User: How does a small helical binder grip a surface where acidic side chains surround a few hydrophobic patches? The target is the N-terminal domain of a putative bacterial PilT protein, and the binder has 85 residues.

Target sequence: MKVVIDTSALIAVVLGEEHRDRIIRQTEGADLIAPETLHWEVGNAFSAMFTRDRLGLDAAVEALRRYDEIPIQWVEVALDDALRVSDRHDLYAYDAYMLVAARRHQAPLLTLDEGLKEAARESDIDLLEV

Starting binder sequence: NEDVEELNAKIEAAKKEIKALAKELGMSDKEIEEFLSDFERRALKGIAAYLENGMTDAQFYAAEETGERAEHRAKVRIRKKARKR

The predicted pose of the binder on its target:
């Protein structure tokens, strides 16, 4: 079973937040997939948390180390597919990448982001419940 | 709560940008109210689940992204409506 995972779910796992155990249970035995844009978005998210003093430097580095240990299969997204999805649903390109990846691989989306959940429902993409 | 205050400040800033864009492109006061109401409802959805208990870092990230998505959606829809006129 393949599951598309987004940045919000990864943050919850690597920081040991309250949803961590549910996410691990729901993804047990699954192949985690994502477009490579996820990798850069994770880096941006932790950089923002550090500059806002939400995490200390040592904690942010440890979280990134844990992130690097998660086996994620990087999948390609055809840019014309992403553009069509972006236009159809009025989305930023990276959101469209997530939906295109989920559709192409017939995989549910795992996210804590209510806006991305709504976009997935409008696109008939299944959500993995957390 | 500082997280909720920060997100609300971003929502208010986005409302100003949405209103300015809609006015620039000739929308009526009624149309502007409709765009702002829809934006606000969508943006606040990302915060509502966490108002009573505070937010984890993942939840704050997700709420922030929900608001930015709603703002982008509103601006795109305003521009699309203006082109049809």
């Amino acid at each position: 079973m393949k599951v598309v995972i987004d940045t919000s779910a990864l943050i919850a796992v690597v920081l040991g937040e309250e949803h961590r155990d549910r996410i691990i249970r729901q993804t047990e035995g699954a192949d985690l997939i994502a477009p490579e844009t996820l990798h850069w978005e994770v880096g941006n998210a932790f950089s923002a948390m550090f500059t806002r003093d939400r995490l200390g430097l040592d904690a942010a580095v440890e979280a990134l180390r844990r992130y690097d240990e998660i086996p994620i299969q990087w999948v390609e997204v055809a840019l014309d597919d992403a553009l069509r999805v972006s236009d159809r649903h009025d989305l930023y390109a990276y959101d469209a990448y997530m939906l295109v990846a989920a559709r192409r691989h017939q995989a549910p989306l795992l996210t804590l982001d209510e806006g991305l959940k709504e976009a997935a429902r409008e696109s008939d993409i299944d959500l993995l419940e957390v | 709560n500082e997280d909720v205050e920060e997100l609300n400040a971003k929502i208010e800033a986005a409302k100003k940008e949405i209103k300015a864009l809609a006015k620039e492109l000739g929308m009526s006061d009624k149309e502007i109210e409709e765009f702002l109401s829809d934006f606000e409802r969508r943006a606040l959805k990302g915060i509502a689940a966490y108002l009573e208990n505070g937010m984890t870092d993942a939840q704050f990230y997700a709420a922030e992204e929900t608001g930015e998505r709603a703002e982008h959606r509103a601006k795109v829809r305003i521009r699309k409506k203006a082109r049809k006129r």

Expert: It has to cover the nonpolar patches while finding partners for the charges around them. In the starting model, the binder's third helix does most of this, running from the target's Ile11 and Ala12 past Leu112 to Asp87 and Asp90. All structures and binding effects here are computed, not measured, and may be mistaken.

User: Each step is compared with the baseline, the best design so far. The binder's Gln59, in the third helix, only grazes the target's Glu17, Glu18 and His19. Would Gln59Leu change binding?

Expert: Yes, it is predicted to bind more weakly. No reliable bound arrangement emerges, so the contacts cannot explain why. The starting design remains the baseline.

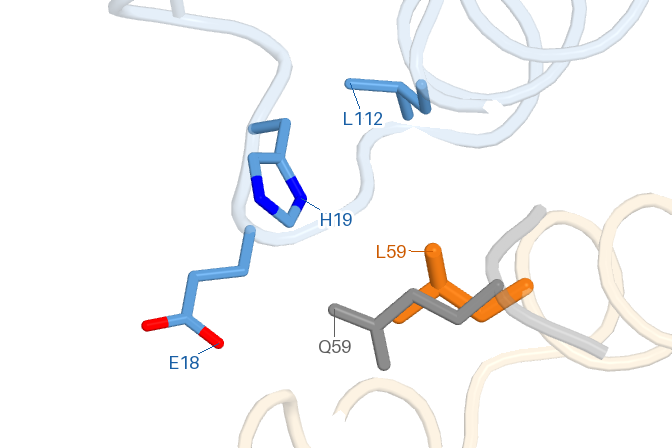
Gln59Leu near the target's Glu18, His19 and Leu112, with the old side chain gray, the new one orange and target residues blue. The close-ups each come from a single predicted structure, whose polar contacts are dashed; the text follows the consensus of the predictions, so the two can differ.

User: Arg42, in the binder's second helix, forms a salt bridge with the target's Glu118. What's the binding outcome of Arg42Tyr?

Expert: No meaningful shift is predicted, so the baseline stays. Tyrosine rests against the target's Gly115 and Glu118 and hydrogen-bonds to the Gly115 backbone, while the binder's Glu6 gains a salt bridge with the target's Arg52. These gains may offset the lost charge pair.

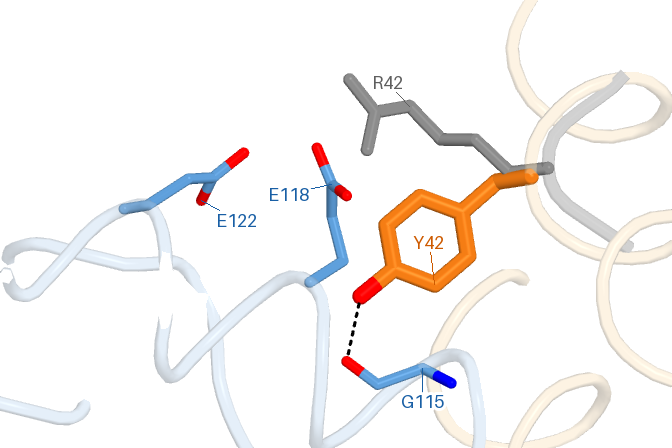
Arg42Tyr with the target's Gly115, Glu118 and Glu122.

User: In the baseline, that first-helix Glu6 hardly reaches the target's Arg52. Tell me if Glu6Pro compromises binding.

Expert: Yes, predicted binding is compromised, and the complex cannot be modelled with confidence. Proline lacks the backbone hydrogen that a helix uses for bonding, so it may disturb the binder's own structure.

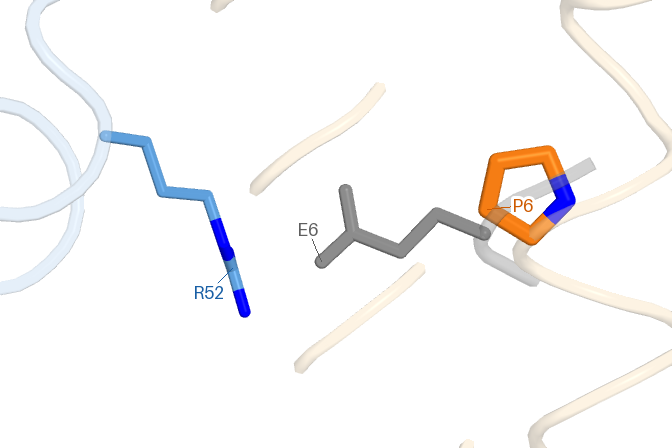
Glu6Pro with the target's Arg52.

User: The binder's Lys80, late in the third helix, forms salt bridges with the target's Asp87 and Asp90 and hydrogen-bonds to the Asp87 backbone. Is Lys80Glu an upgrade?

Expert: No, a predicted downgrade, with no dependable placement on the target. Putting a negative charge beside these aspartates probably turns attraction into repulsion.

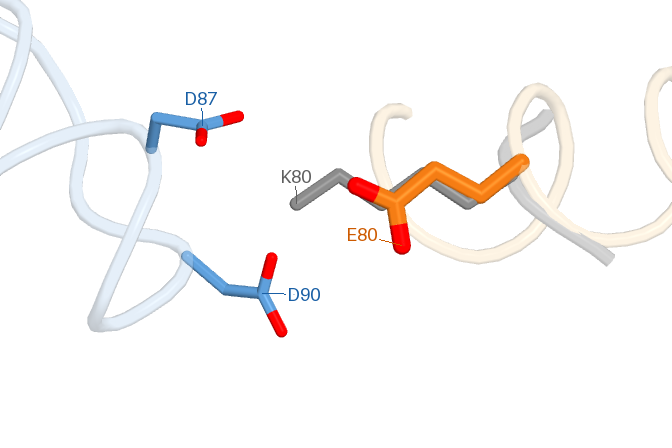
Lys80Glu with the target's Asp87 and Asp90.

User: Suppose Lys80Ile replaced that same aspartate-binding lysine. Would this become a poorer binder?

Expert: Yes, a poorer one in the prediction, again without a trustworthy complex. Isoleucine is uncharged, so repulsion cannot account for both results. The shared cause is more likely the loss of lysine's positive charge and hydrogen bonding. Lys80 stays.

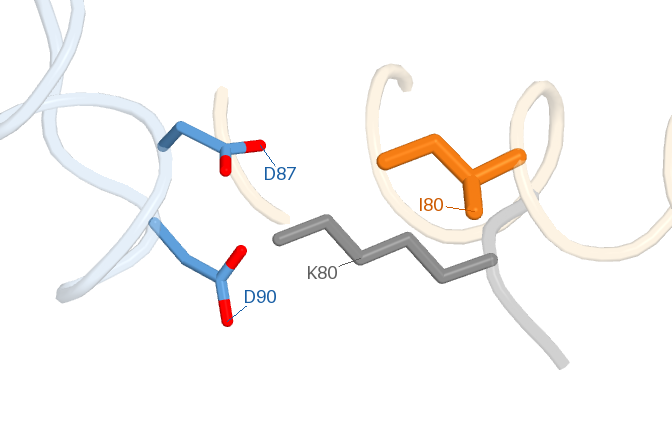
Lys80Ile with the target's Asp87 and Asp90.

User: Back to the binder's Gln59, at the fringe of the target's Glu17, Glu18 and His19. Rate Gln59Asp as a modification to binding.

Expert: Neutral, most likely, going by the prediction. Aspartate only brushes the target's His19 and Leu112. The binder's Ala49 and Thr66 gain contacts with the target's Glu114, while its Asp57 loses touch with Leu15. Neither polar side chain seems to contribute much here, and the baseline is unchanged.

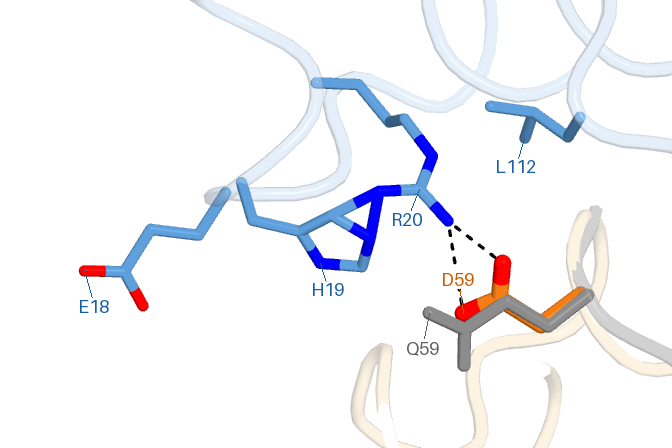
Gln59Asp with the target's Glu18, His19, Arg20 and Leu112.

User: The binder's Glu65, midway along the third helix, sits close to the like charge of the target's Glu41. Would Glu65Arg make any difference to binding?

Expert: Yes, it is predicted to bind more strongly. Arginine forms a salt bridge with the target's Asp95. The reversal probably both relieves repulsion and adds attraction in this acidic region. The design with Arg65 becomes the baseline.

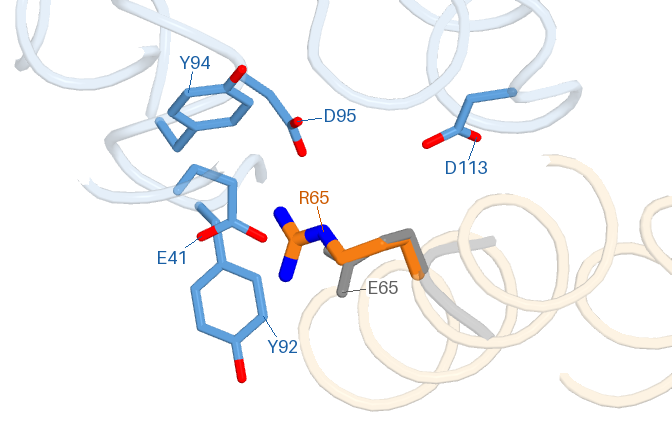
Glu65Arg with the target's Glu41, Tyr92, Tyr94, Asp95 and Asp113.

User: Ala58, near the start of the binder's third helix, sits against the target's Ile11 and Ala12, and its backbone hydrogen-bonds to Glu17. What does Ala58His do to binding?

Expert: A large predicted reduction, and no credible bound structure. A methyl group appears to fill the available space, so a ring may push the helix away.

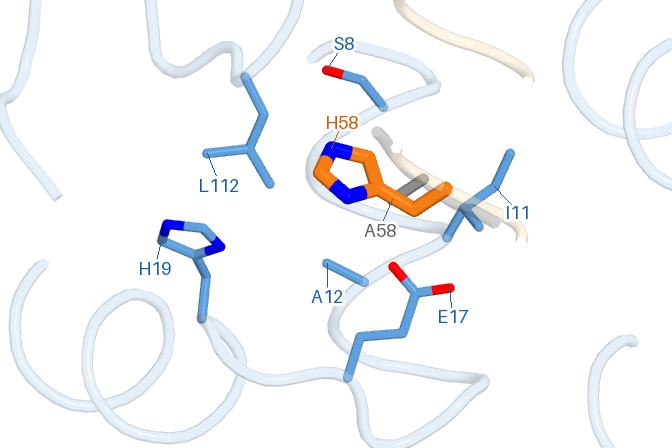
Ala58His with the target's Ser8, Ile11, Ala12, Glu17, His19 and Leu112.

User: The binder's Arg69, a helical turn beyond Arg65, forms salt bridges with the target's Asp95 and Asp113 and lies against Asp95, Gly115 and Leu116. Tell me if Arg69Ser compromises binding.

Expert: It doesn't; it strengthens predicted binding, and Ser69 joins the baseline. Serine hydrogen-bonds to Asp95. Elsewhere, the binder's Thr66 gains a hydrogen bond to the target's Glu114 backbone, its Asp57 meets Arg54, and its Arg77 meets Asp90. With Arg65 already pairing with Asp95, a shorter neighbor may relieve crowding and let the helix settle.

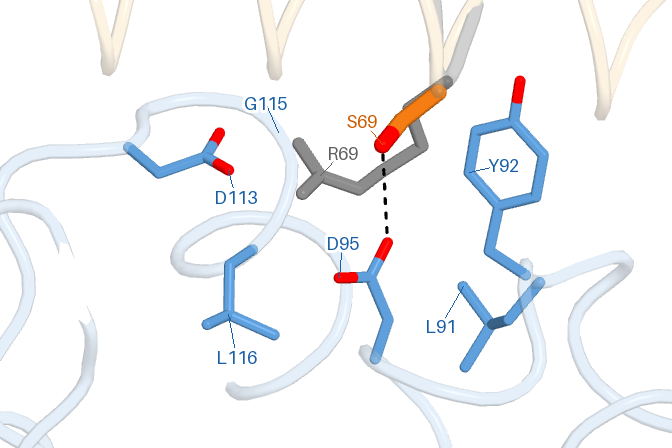
Arg69Ser with the target's Leu91, Tyr92, Asp95, Asp113, Gly115 and Leu116.

User: The binder's Ala58 faces the nonpolar Ile11 and Ala12 of the target. Is Ala58Leu an upgrade?

Expert: No, a severe predicted downgrade, leaving the binder's placement uncertain. Leucine matches the patch chemically, so its size is the likelier problem, as with histidine.

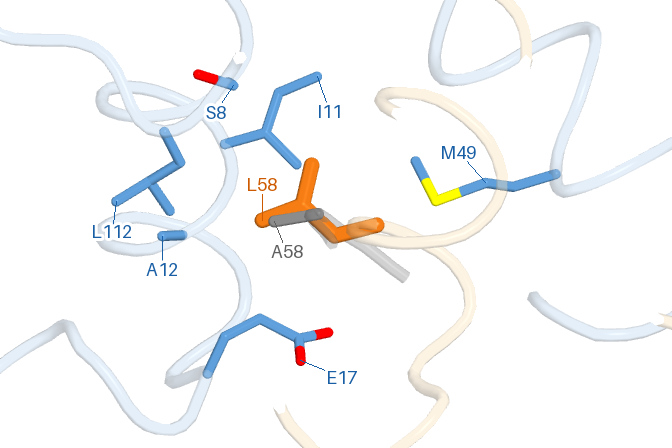
Ala58Leu with the target's Ser8, Ile11, Ala12, Glu17, Met49 and Leu112.

User: The binder's Ala62, in the third helix, nestles against the target's Leu112 and Asp113. Suppose Ala62Ser were present. Would binding be poorer?

Expert: Yes, it is expected to be much poorer. Serine still touches Asp113 but leaves Leu112. The binder's Thr66 loses its bond to the target's Glu114 backbone, and its Arg77 loses its packing and salt bridge with Asp90. A hydroxyl probably suits this snug, partly nonpolar spot poorly. Ala62 stays.

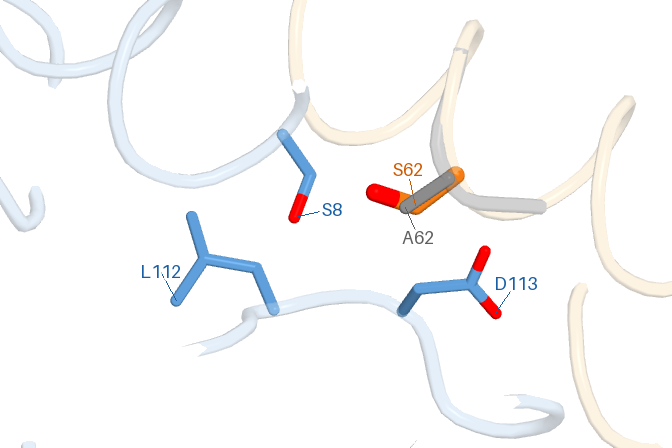
Ala62Ser with the target's Ser8, Leu112 and Asp113.

User: Rate Ala58Tyr, again where the binder meets the target's Ile11, Ala12 and Glu17.

Expert: Very harmful, most likely: predicted binding falls sharply and no convincing complex forms in the model. Histidine, leucine and tyrosine differ in chemistry but are all larger than alanine, which points to a lack of room.

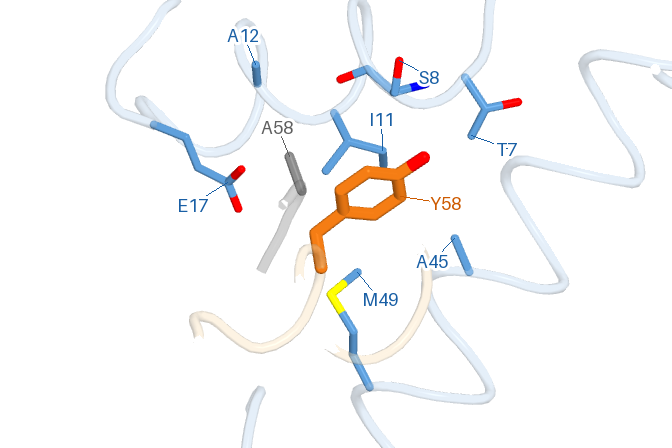
Ala58Tyr with the target's Thr7, Ser8, Ile11, Ala12, Glu17, Ala45 and Met49.

User: The binder's Ser69 hydrogen-bonds to the target's Asp95. Would Ser69Lys leave it binding any differently?

Expert: Yes, far more weakly, by prediction. Lysine forms salt bridges with the target's Asp95 and Asp113 and lies against Tyr92 and Asp95. However, the binder's His72 loses its packing and backbone hydrogen bond with the target's Leu91, and its Asp57 no longer packs against Arg54. Serine outperforms both arginine and lysine, suggesting that a long cation beside Arg65 costs more than its salt bridges repay. Ser69 stays.

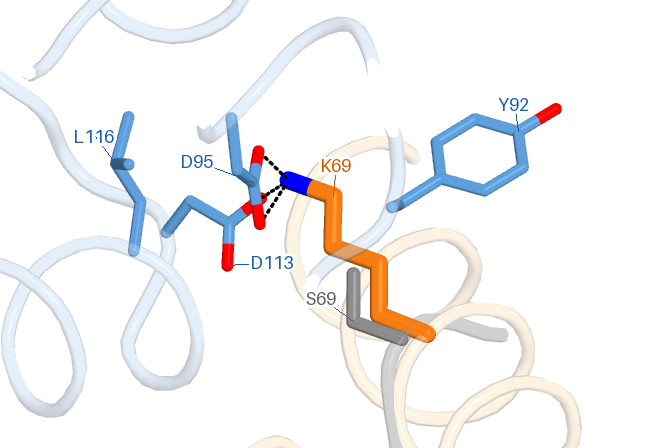
Ser69Lys with the target's Tyr92, Asp95, Asp113 and Leu116.

User: The binder's Gln59 still only skims the target's Glu17, Glu18 and His19. What's the binding outcome of Gln59Leu on the current baseline?

Expert: A large predicted improvement, making this the new baseline. Leucine packs against the target's His19 and Leu112. The binder's Lys45 and Ala49 now reach Glu114 and its Asn53 reaches His19, though its Asp57 stops packing against Arg54.

The same substitution lowers predicted binding in the starting design. Arg65 and Ser69 may seat the helix so that leucine can use this patch, but these steps do not show whether one or both are needed.

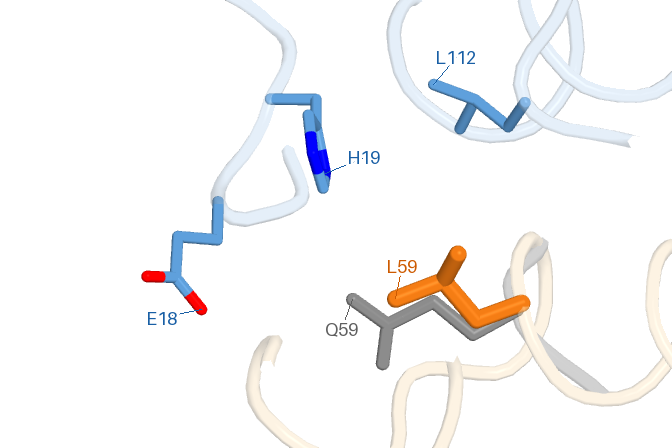
Gln59Leu with the target's Glu18, His19 and Leu112.

User: Next along the helix, the binder's Phe60 lies against the target's Arg54. Tell me if Phe60Lys compromises binding.

Expert: Yes, predicted binding is badly compromised, with no reliable docked structure. An aromatic ring can sit favorably against arginine, whereas lysine probably gives up that packing and brings like charges together.

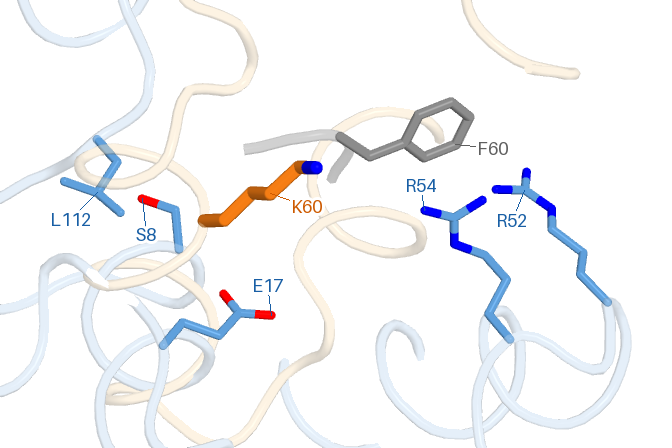
Phe60Lys laid onto the earlier design's pose, with the target's Ser8, Glu17, Arg52, Arg54 and Leu112.

User: The binder's Arg42 now forms salt bridges with the target's Glu118 and Glu122. Is Arg42Trp an upgrade?

Expert: No, a major predicted downgrade. Tryptophan rests on Glu118 without pairing charges, and the binder shifts. Its Lys45, Thr66 and Arg77 lose packing with the target's Glu114, Gly115 and Asp90, respectively. Tyrosine's earlier neutral result may reflect its smaller size and hydrogen bond, or a baseline in which Arg42 pairs only with Glu118.

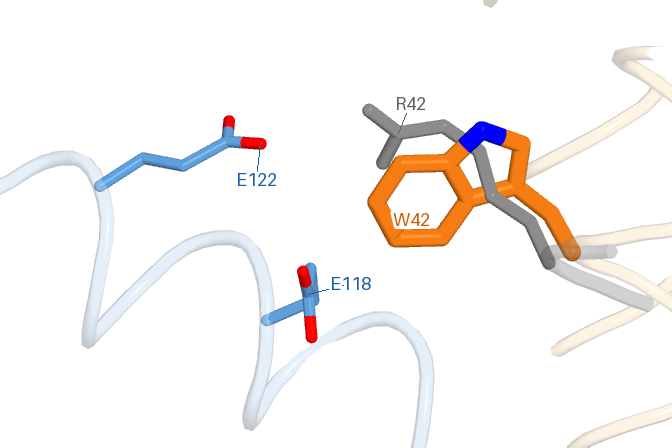
Arg42Trp with the target's Glu118 and Glu122.

User: Asn53, in the loop before the binder's third helix, touches the target's His19. Suppose Asn53Leu were present. Would this become a poorer binder?

Expert: Yes, a poorer one in the model. Leucine makes only glancing contact with the target's Glu18 and His19. Asparagine may better suit this polar edge or the loop's shape, so it stays.

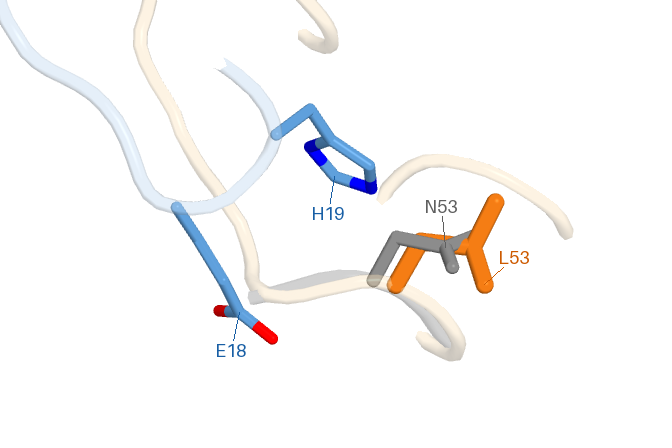
Asn53Leu with the target's Glu18 and His19.

User: Which design comes out best, and what does this target want?

Expert: The best carries Gln59Leu, Glu65Arg and Arg69Ser. It is predicted to bind far better than the start, with a confidently modelled interface.

Final binder sequence: NEDVEELNAKIEAAKKEIKALAKELGMSDKEIEEFLSDFERRALKGIAAYLENGMTDALFYAAERTGESAEHRAKVRIRKKARKR

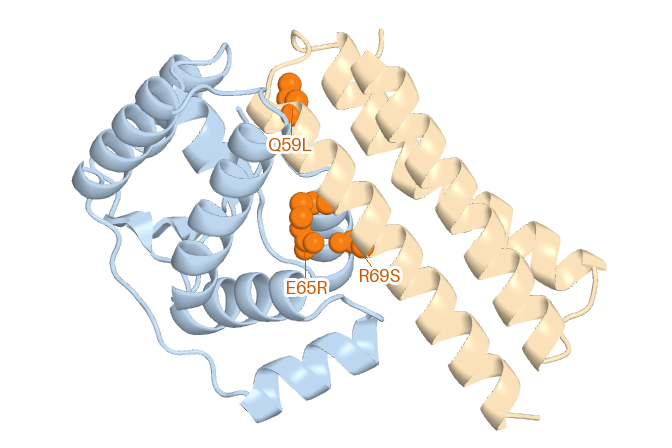
The final complex, with the target pale blue, the binder pale orange and side chains that differ from the start as orange spheres.

The predictions favor a closely fitting third helix, with small alanines at binder positions 58 and 62 and aromatic Phe60 against the target's Arg54. Leu59 is favored against His19 and Leu112 once Arg65 and Ser69 are present. The binder's Tyr61 and Thr66 also make extensive contacts, though no step tests them.

Positive charge is favored at particular binder positions: Arg65 facing the target's Asp95, Lys80 facing Asp87 and Asp90, and Arg42 facing Glu118 and Glu122. Beside Arg65, position 69 does best with a short, polar serine.

The predictions argue against bulk at 58, a hydroxyl at 62, lysine at 60, a long cation at 69 and losing the charge at 80. They also disfavor tryptophan at 42, leucine at 53 and proline at 6.